Nanobody designs against a bacterial DUF4159 domain-containing protein

The target was a DUF4159 domain-containing protein from bacteria.

Target sequence: MKYCLLLCFLFFLSQPAVSQVSGEFEIARVKYRGGGDWYNDPSALTNLIGYAKNQIPISIAEKYKDVSIGSSDLHSYPFLFLTGHGNIAINSSEASNLRAYLDNGGFLFIDDDYGIDEHARKMMKQVFPDEDFIEIPFAHPIYTNVYKFENGLPKIHEHDNQSPRGYGLFRNGRLVVFYAYESNLGDGWADPEIHNNPASVRQQALRMGTNILVYALTTL

Starting nanobody: QVQLVESGGGLVQAGGSLRLSCAASGYTVSDYVNGWFRQAPGKEREGVAAMLLSGDRALYADSVKGRFTISRDKGKNTVYLQMDSLKPEDTATYYCAASEGGVAYDNYDHWGQGTQVTVSS

Predicted structure:
């Protein structure tokens, strides 16, 4: 009787932070201000989740959520997806909230759907003034953990002959932001008829997205 | 030559527990991705758990998360699946598998022969 109570108490205290009531991870798309199209490619995350669950044993809720940067609900999502073509505006309260989220185990994936580069970099300088994006080496687990991407990010949709590059921001040795420059991964995740990408190109985008999800959900 | 041998299957009542073992030879378990799969009669094989190459981090399917735990013991060169709160729908042949590279289902090159788990109501 006494030992059973103590074991139950110790078991409760030893539960990992990732072991939530539902047991499923919920992921979210970021709603942001400034006029950019955060709502671009609404099927993209749904298709990525479905692909990942079909390829690996992972527990992610089938429906993603939308979340504002300034919301307290931001902290409920282990993976944030941010995409678009244009301007991103955040105030000091939003920057502070995103900083706290990322410093406390959060992960942000930024998808360059062509034209977001200066806006994404400006936003992240507001969040981490003393940090710079650095290019992630091809040997990094984000490129190798599920599928092998020996040459880094695939090029899904060509706009201006820029090579795709994966950039990262680090906090205390942890990769907290991954920015897929000129790759257009979200376009590759969208329903096949939206962008008319070849099946092989869509598969590469979905495979890279799966690597990113697994990295974010397993490297807390 | 890589070989994987499962053991620890059997008959258990619903709510019970089993621990499956996968003894590996011909490779070191920490150099490979390790996974557990299962196949119920008339169903396709499904992945239930995987341990990532880069650390002691694990992935679990919806149907088993919170109930099953994959682990490994480098000293015994063995991979385990602890199965708790078993349900009749967990009845299947359980296979361990290993991959040199990634955790995707089609990356697994080495498979055990399987061990039967039967959960009675």
């Amino acid at each position: 009787m006494k030992y059973c109570l103590l074991l139950c108490f110790l078991f409760f205290l030893s539960q990992p932070a990732v072991s939530q009531v539902s047991g499923e991870f919920e992921i979210a798309r970021v709603k942001y201000r400034g006029g950019g199209d955060w709502y671009n490619d609404p099927s993209a995350l749904t298709n990525l989740i479905g692909y990942a669950k079909n390829q690996i044993p992972i527990s992610i809720a089938e429906k993603y959520k939308d979340v504002s940067i300034g919301s307290s609900d931001l902290h409920s999502y282990p993976f944030l997806f941010l995409t678009g073509h244009g301007n991103i505006a955040i105030n000091s309260s939003e920057a502070s909230n995103l900083r706290a989220y990322l410093d406390n185990g959060g992960f942000l994936f930024i998808d360059d759907d062509y034209g977001i580069d200066e806006h994404a970099r400006k936003m992240m300088k507001q969040v981490f003034p003393d940090e710079d994006f650095i290019e992630i080496p091809f040997a990094h687990p984000i490129y190798t953990n599920v599928y092998k991407f020996e040459n880094g990010l695939p090029k899904i949709h060509e706009h201006d002959n820029q090579s795709p590059r994966g950039y990262g921001l680090f906090r205390n040795g942890r990769l907290v932001v991954f920015y897929a420059y000129e790759s257009n991964l979200g376009d590759g995740w969208a329903d096949p008829e939206i962008h008319n990408n070849p099946a092989s190109v869509r598969q590469q985008a979905l495979r890279m997205g799966t690597n990113i999800l697994v990295y974010a959900l397993t490297t807390l | 030559q890589v070989q994987l041998v499962e053991s620890g299957g059997g008959l258990v009542q619903a709510g019970g527990s089993l621990r499956l073992s996968c003894a590996a030879s011909g490779y070191t378990v920490s150099d490979y991705v390790n996974g557990w799969f299962r196949q119920a009669p008339g169903k396709e094989r499904e992945g239930v758990a995987a341990m990532l190459l880069s650390g002691d981090r694990a992935l679990y399917a919806d149907s088993v998360k919170g109930r099953f735990t994959i682990s490994r013991d480098k000293g015994k060169n063995t991979v385990y699946l602890q199965m708790d709160s078993l349900k009749p729908e967990d009845t299947a042949t359980y296979y361990c598998a290993a991959s040199e590279g990634g955790v995707a289902y089609d990356n697994y090159d080495h498979w055990g022969q399987g061990t039967q788990v039967t959960v009675s109501s």

All structures and effects described here were computed, and none was measured by experiment.

Design 1. As a result of D106->E, much of the predicted affinity was lost relative to the starting nanobody, the first template. The binder's D106, in CDR3, had no steady contact with the target, and the glutamate variant could not be placed reliably. The swap kept the charge and added only a methylene, so the contacts did not explain a loss this large.

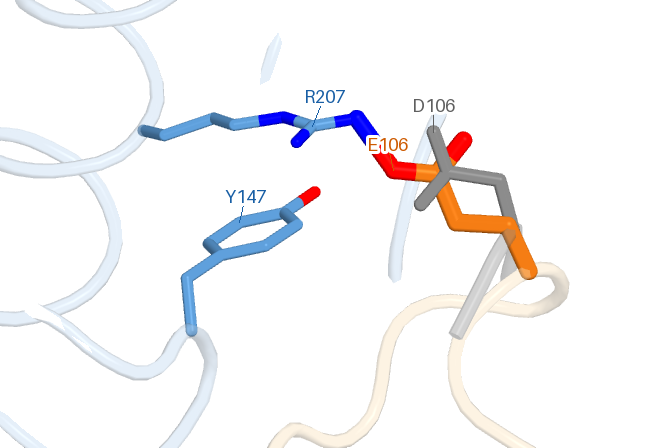
D106->E near target Y147 and R207, with the old side chain in gray, the new one in orange and target residues in blue. Here and below, any dashes link polar atoms that lie close in one sampled model; the text goes by what most predictions agree on, which may be fewer bonds.

Design 2. The binder bearing V103->N was predicted to engage the target far less tightly than the template did. V103, in CDR3, had rested against V146 in a target loop, whereas the asparagine variant had no dependable binding mode. A polar amide was probably a poor partner for that nonpolar side chain.

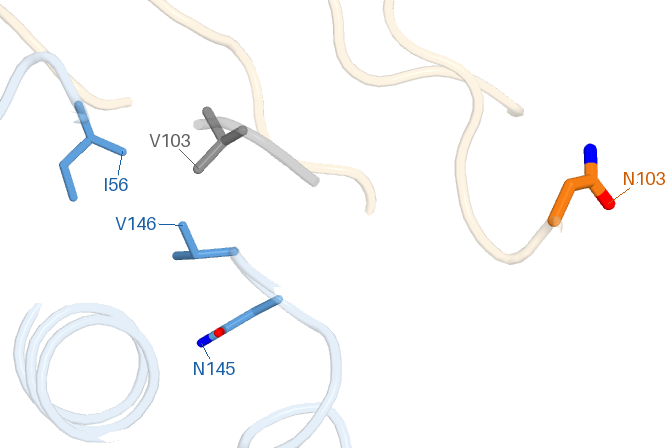
V103->N, laid onto the template's pose, beside target I56, N145 and V146.

Design 3. With V103->F, modelled recognition of the target deteriorated sharply. The valine's contact with target V146 gave way to an uncertain complex, even though phenylalanine is also hydrophobic. This suggested that the compact, branched shape of valine mattered along with its nonpolar character.

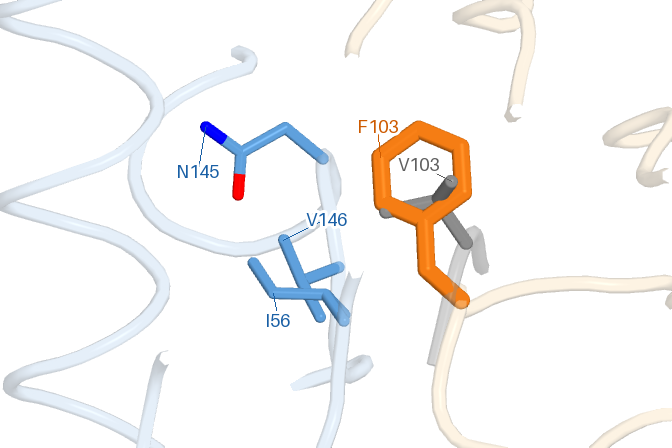
V103->F beside target I56, N145 and V146.

Design 4. When N107->S was made, predicted binding improved, and this design became the template. Both asparagine and serine at this CDR3 position only grazed target V146. The gain appeared nearby, where the binder's V103 formed a backbone-to-backbone hydrogen bond with target N145. The smaller side chain may have let CDR3 settle more closely against that target loop.

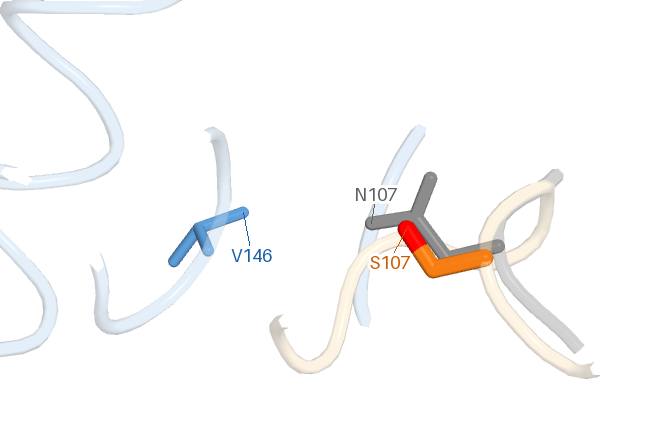
N107->S near target V146.

Design 5. As a result of D106->E on the new template, computed affinity fell steeply. Here the binder's D106 had formed a salt bridge with R207 on a target helix, but the variant yielded no trustworthy complex. Glutamate can form the same kind of bridge, so charge alone was apparently insufficient in this setting.

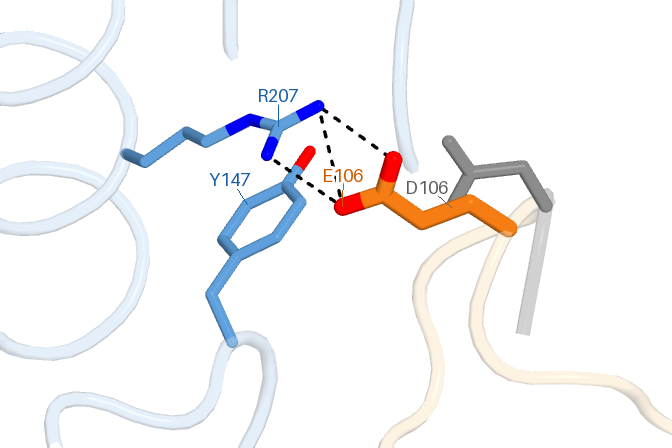
D106->E with target Y147 and R207.

Design 6. The binder bearing V103->S was expected to hold the target far less tightly than the template did. V103 had provided both the backbone hydrogen bond to target N145 and the contact with target V146, and with serine the binder's position was unresolved. Serine has the same backbone groups, so the likelier cause was the loss of nonpolar surface that helped hold them in place.

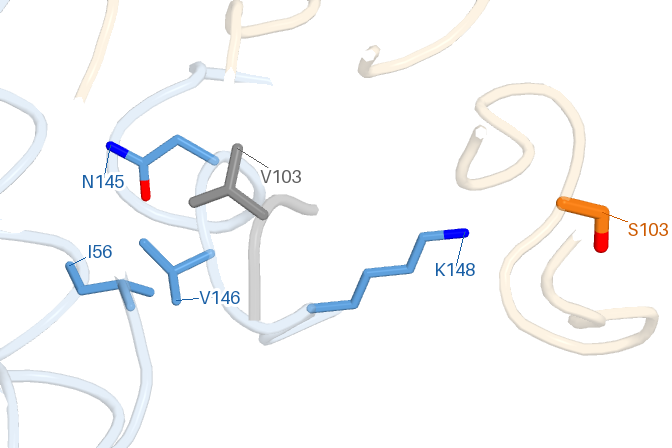
V103->S, laid onto the template's pose, beside target I56, N145, V146 and K148.

Design 7. With L52->Q + S54->N, both in CDR2, predicted recognition improved, and the pair was carried into the template. L52 had leaned on target T218, and Q52 hydrogen-bonded to it instead, a pairing that suits threonine's polar character. Binder position 54 made no steady contact before or after. Elsewhere, the binder's R57 gained a backbone-to-backbone hydrogen bond with target T218, while its L59 lost contact with target V214. The new bonds offered a plausible explanation, but neither swap was tried alone, so the credit stayed with the pair.

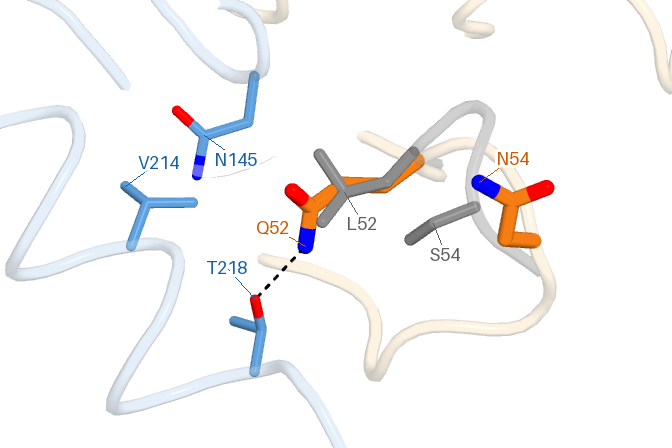
L52->Q + S54->N near target N145, V214 and T218.

Design 8. When G55->T was made, modelled binding was compromised. The CDR2 glycine had no steady target contact, and threonine only brushed target T218, while the binder's R57 lost its backbone-to-backbone bond with that residue. Glycine allows backbone angles that a branched threonine resists, so the swap may have shifted the loop.

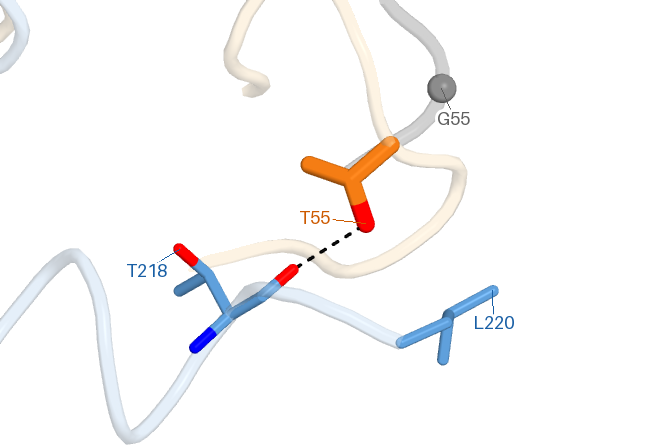
G55->T near target T218 and L220.

Design 9. As a result of Q52->S, a great deal of predicted affinity was lost. The glutamine's hydrogen bond to target T218 disappeared, and serine found no lasting partner. Backbone pairing was also lost between binder R57 and target T218 and between binder Y60 and target S59, and binder L59 came away from target I58. Serine was probably too short to reach T218, as both leucine and glutamine had, and the neighboring contacts may have loosened in consequence.

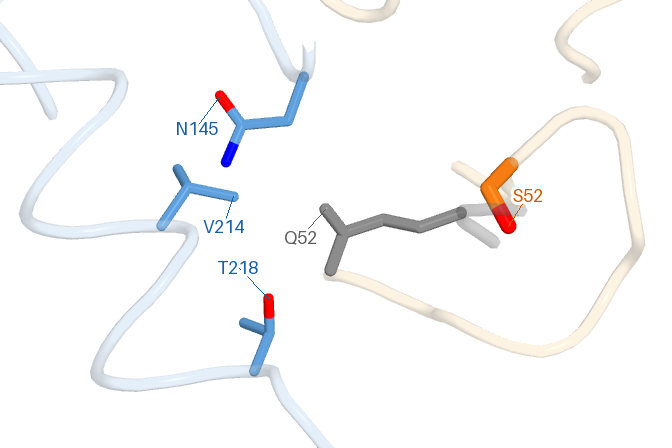
Q52->S near target N145, V214 and T218.

Design 10. The binder bearing D109->K was predicted to engage the target more tightly than the template did, and it became the new template. Neither residue at this CDR3 position made a steady target contact, so the contacts did not explain the gain. The charge reversal might have acted through loop conformation or longer-range electrostatics.

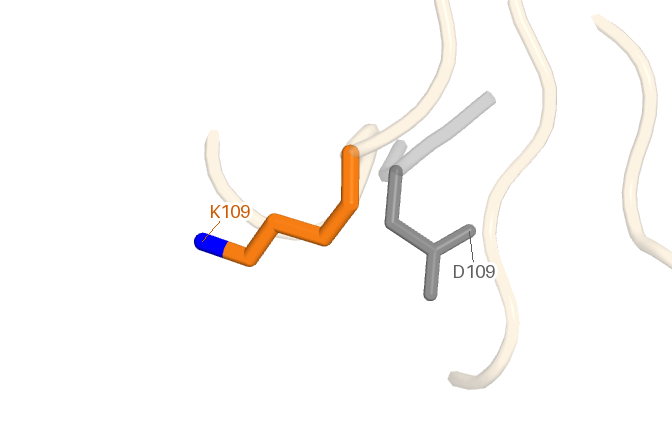
D109->K, with no target residue close enough to be drawn.

Design 11. With L59->Q + Y105->F, computed recognition deteriorated severely, and no reliable complex emerged. L59, in CDR2, had lain against target P57, I58 and T218. Y105, in CDR3, had covered target N54 through P57, pairing its backbone with that of target Q55 and hydrogen-bonding to the backbone of target I56. One swap put an amide on a largely nonpolar patch, and the other removed a hydroxyl capable of hydrogen bonding. Either or both could have caused the loss.

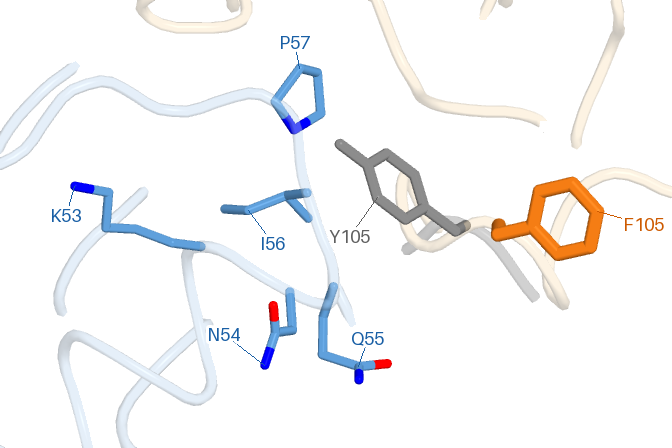
Y105->F, laid onto the template's pose, beside target K53, N54, Q55, I56 and P57.

Design 12. When A50->V was made, predicted binding was badly compromised. The methyl group of A50, in CDR2, had sat against the ring of target P57, and the valine variant found no well-defined placement. There was probably too little room beside the proline for a branched side chain, even a nonpolar one.

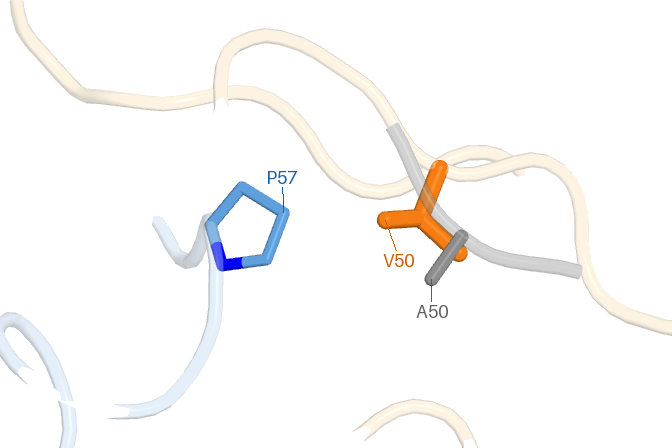
A50->V beside target P57.

Design 13. As a result of R57->H, modelled affinity declined. The CDR2 arginine had stretched along target T218 and L220, hydrogen-bonded to the backbone of target L217 and paired its own backbone with that of T218. Histidine still touched T218 and bonded to its backbone, but the L217 and L220 contacts were gone. The shorter ring apparently could not span the target's C-terminal stretch as arginine had.

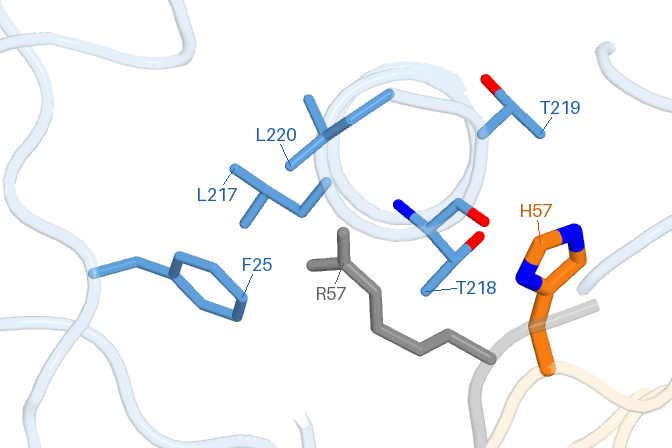
R57->H among target F25, L217, T218, T219 and L220.

Design 14. The binder bearing D106->E, now alongside Q52, N54, S107 and K109, was predicted to engage the target about as tightly as the template did, and the swap was not kept. Glutamate preserved the salt bridge with target R207. Binder N54 gained a contact with target P141, and binder A104 paired its backbone with that of target V146. Against this, binder Y105 lost its contacts with target N54 and Q55, including the backbone bond. These changes may have cancelled out. Set beside designs 1 and 5, the result suggested that tolerance of glutamate depended on the rest of the binder.

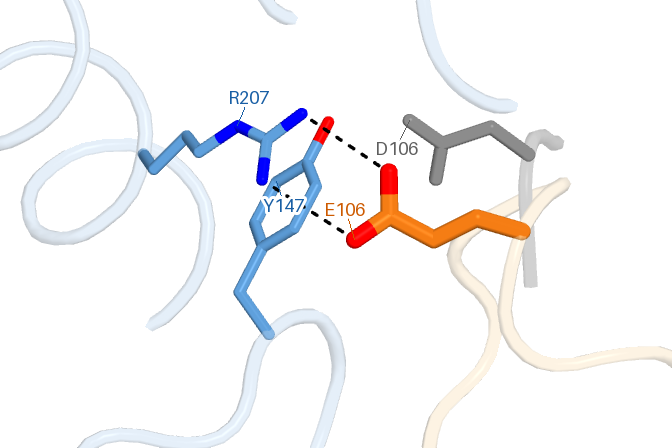
D106->E beside target Y147 and R207.

Design 15. With A50->R + L59->R, predicted recognition deteriorated greatly, leaving the binding mode uncertain. Both CDR2 residues had touched target P57, and L59 had also met target I58 and T218. Two long, charged side chains probably crowded this patch and were costly to bury, though their separate effects could not be told apart.

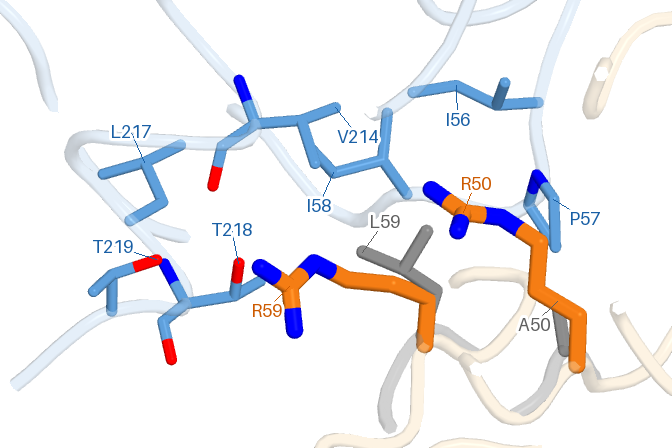
A50->R + L59->R, laid onto the template's pose, near target P57, I58, V214 and T218.

Design 16. When A104->G was made, computed binding was heavily compromised. A104, in CDR3, had nestled against target V146 and Y147, and the glycine variant could not be positioned with any certainty. Removing the methyl group probably cost nonpolar contact and may also have made the loop too flexible.

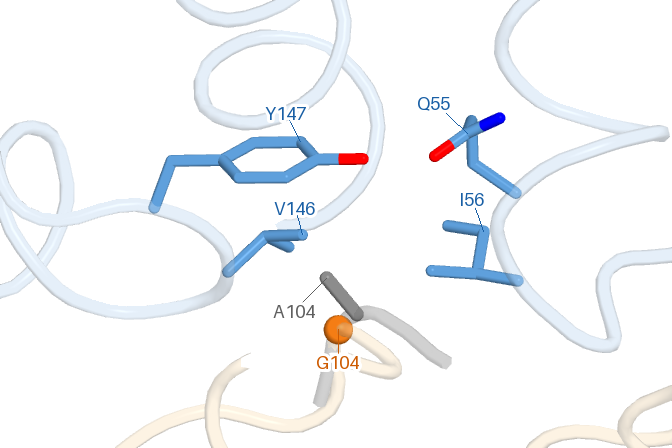
A104->G near target Q55, I56, V146 and Y147.

The best overall was design 10, which carried L52->Q + S54->N + N107->S + D109->K. It had a confidently modelled interface and was predicted to bind far better than the starting nanobody.

Final sequence: QVQLVESGGGLVQAGGSLRLSCAASGYTVSDYVNGWFRQAPGKEREGVAAMQLNGDRALYADSVKGRFTISRDKGKNTVYLQMDSLKPEDTATYYCAASEGGVAYDSYKHWGQGTQVTVSS

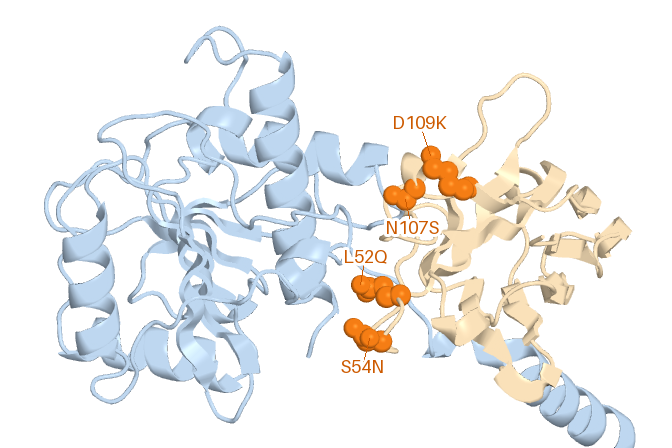
The final complex, with the target in pale blue, the binder in pale orange and the side chains that differ from the start as orange spheres.

The predictions favored a binder that fitted closely around target P57, with a small A50, a nonpolar L59 and an aromatic Y105, although the last two were changed only in paired swaps. At the target's N145 to Y147 loop, they favored the compact nonpolar side chains of binder V103 and A104. Around target T218, they favored long hydrogen-bonding side chains, binder Q52 and R57, with glycine at binder position 55.

The binder's D106 supplied an acidic partner for target R207, and glutamate there never improved predicted binding. Serine at binder position 107 and lysine at 109 were preferred despite little or no direct contact. The framework also took part but was never varied: its Y60 paired with the target backbone at P57 and I58, its D62 formed a salt bridge with target K53, and its K65 bonded to the backbone of target G23.

Within the binder, the predictions argued against added bulk at 50, polar or aromatic residues at 103, and shorter side chains at 52, 57 or 104. With less certainty, they also argued against polar or charged residues at 59.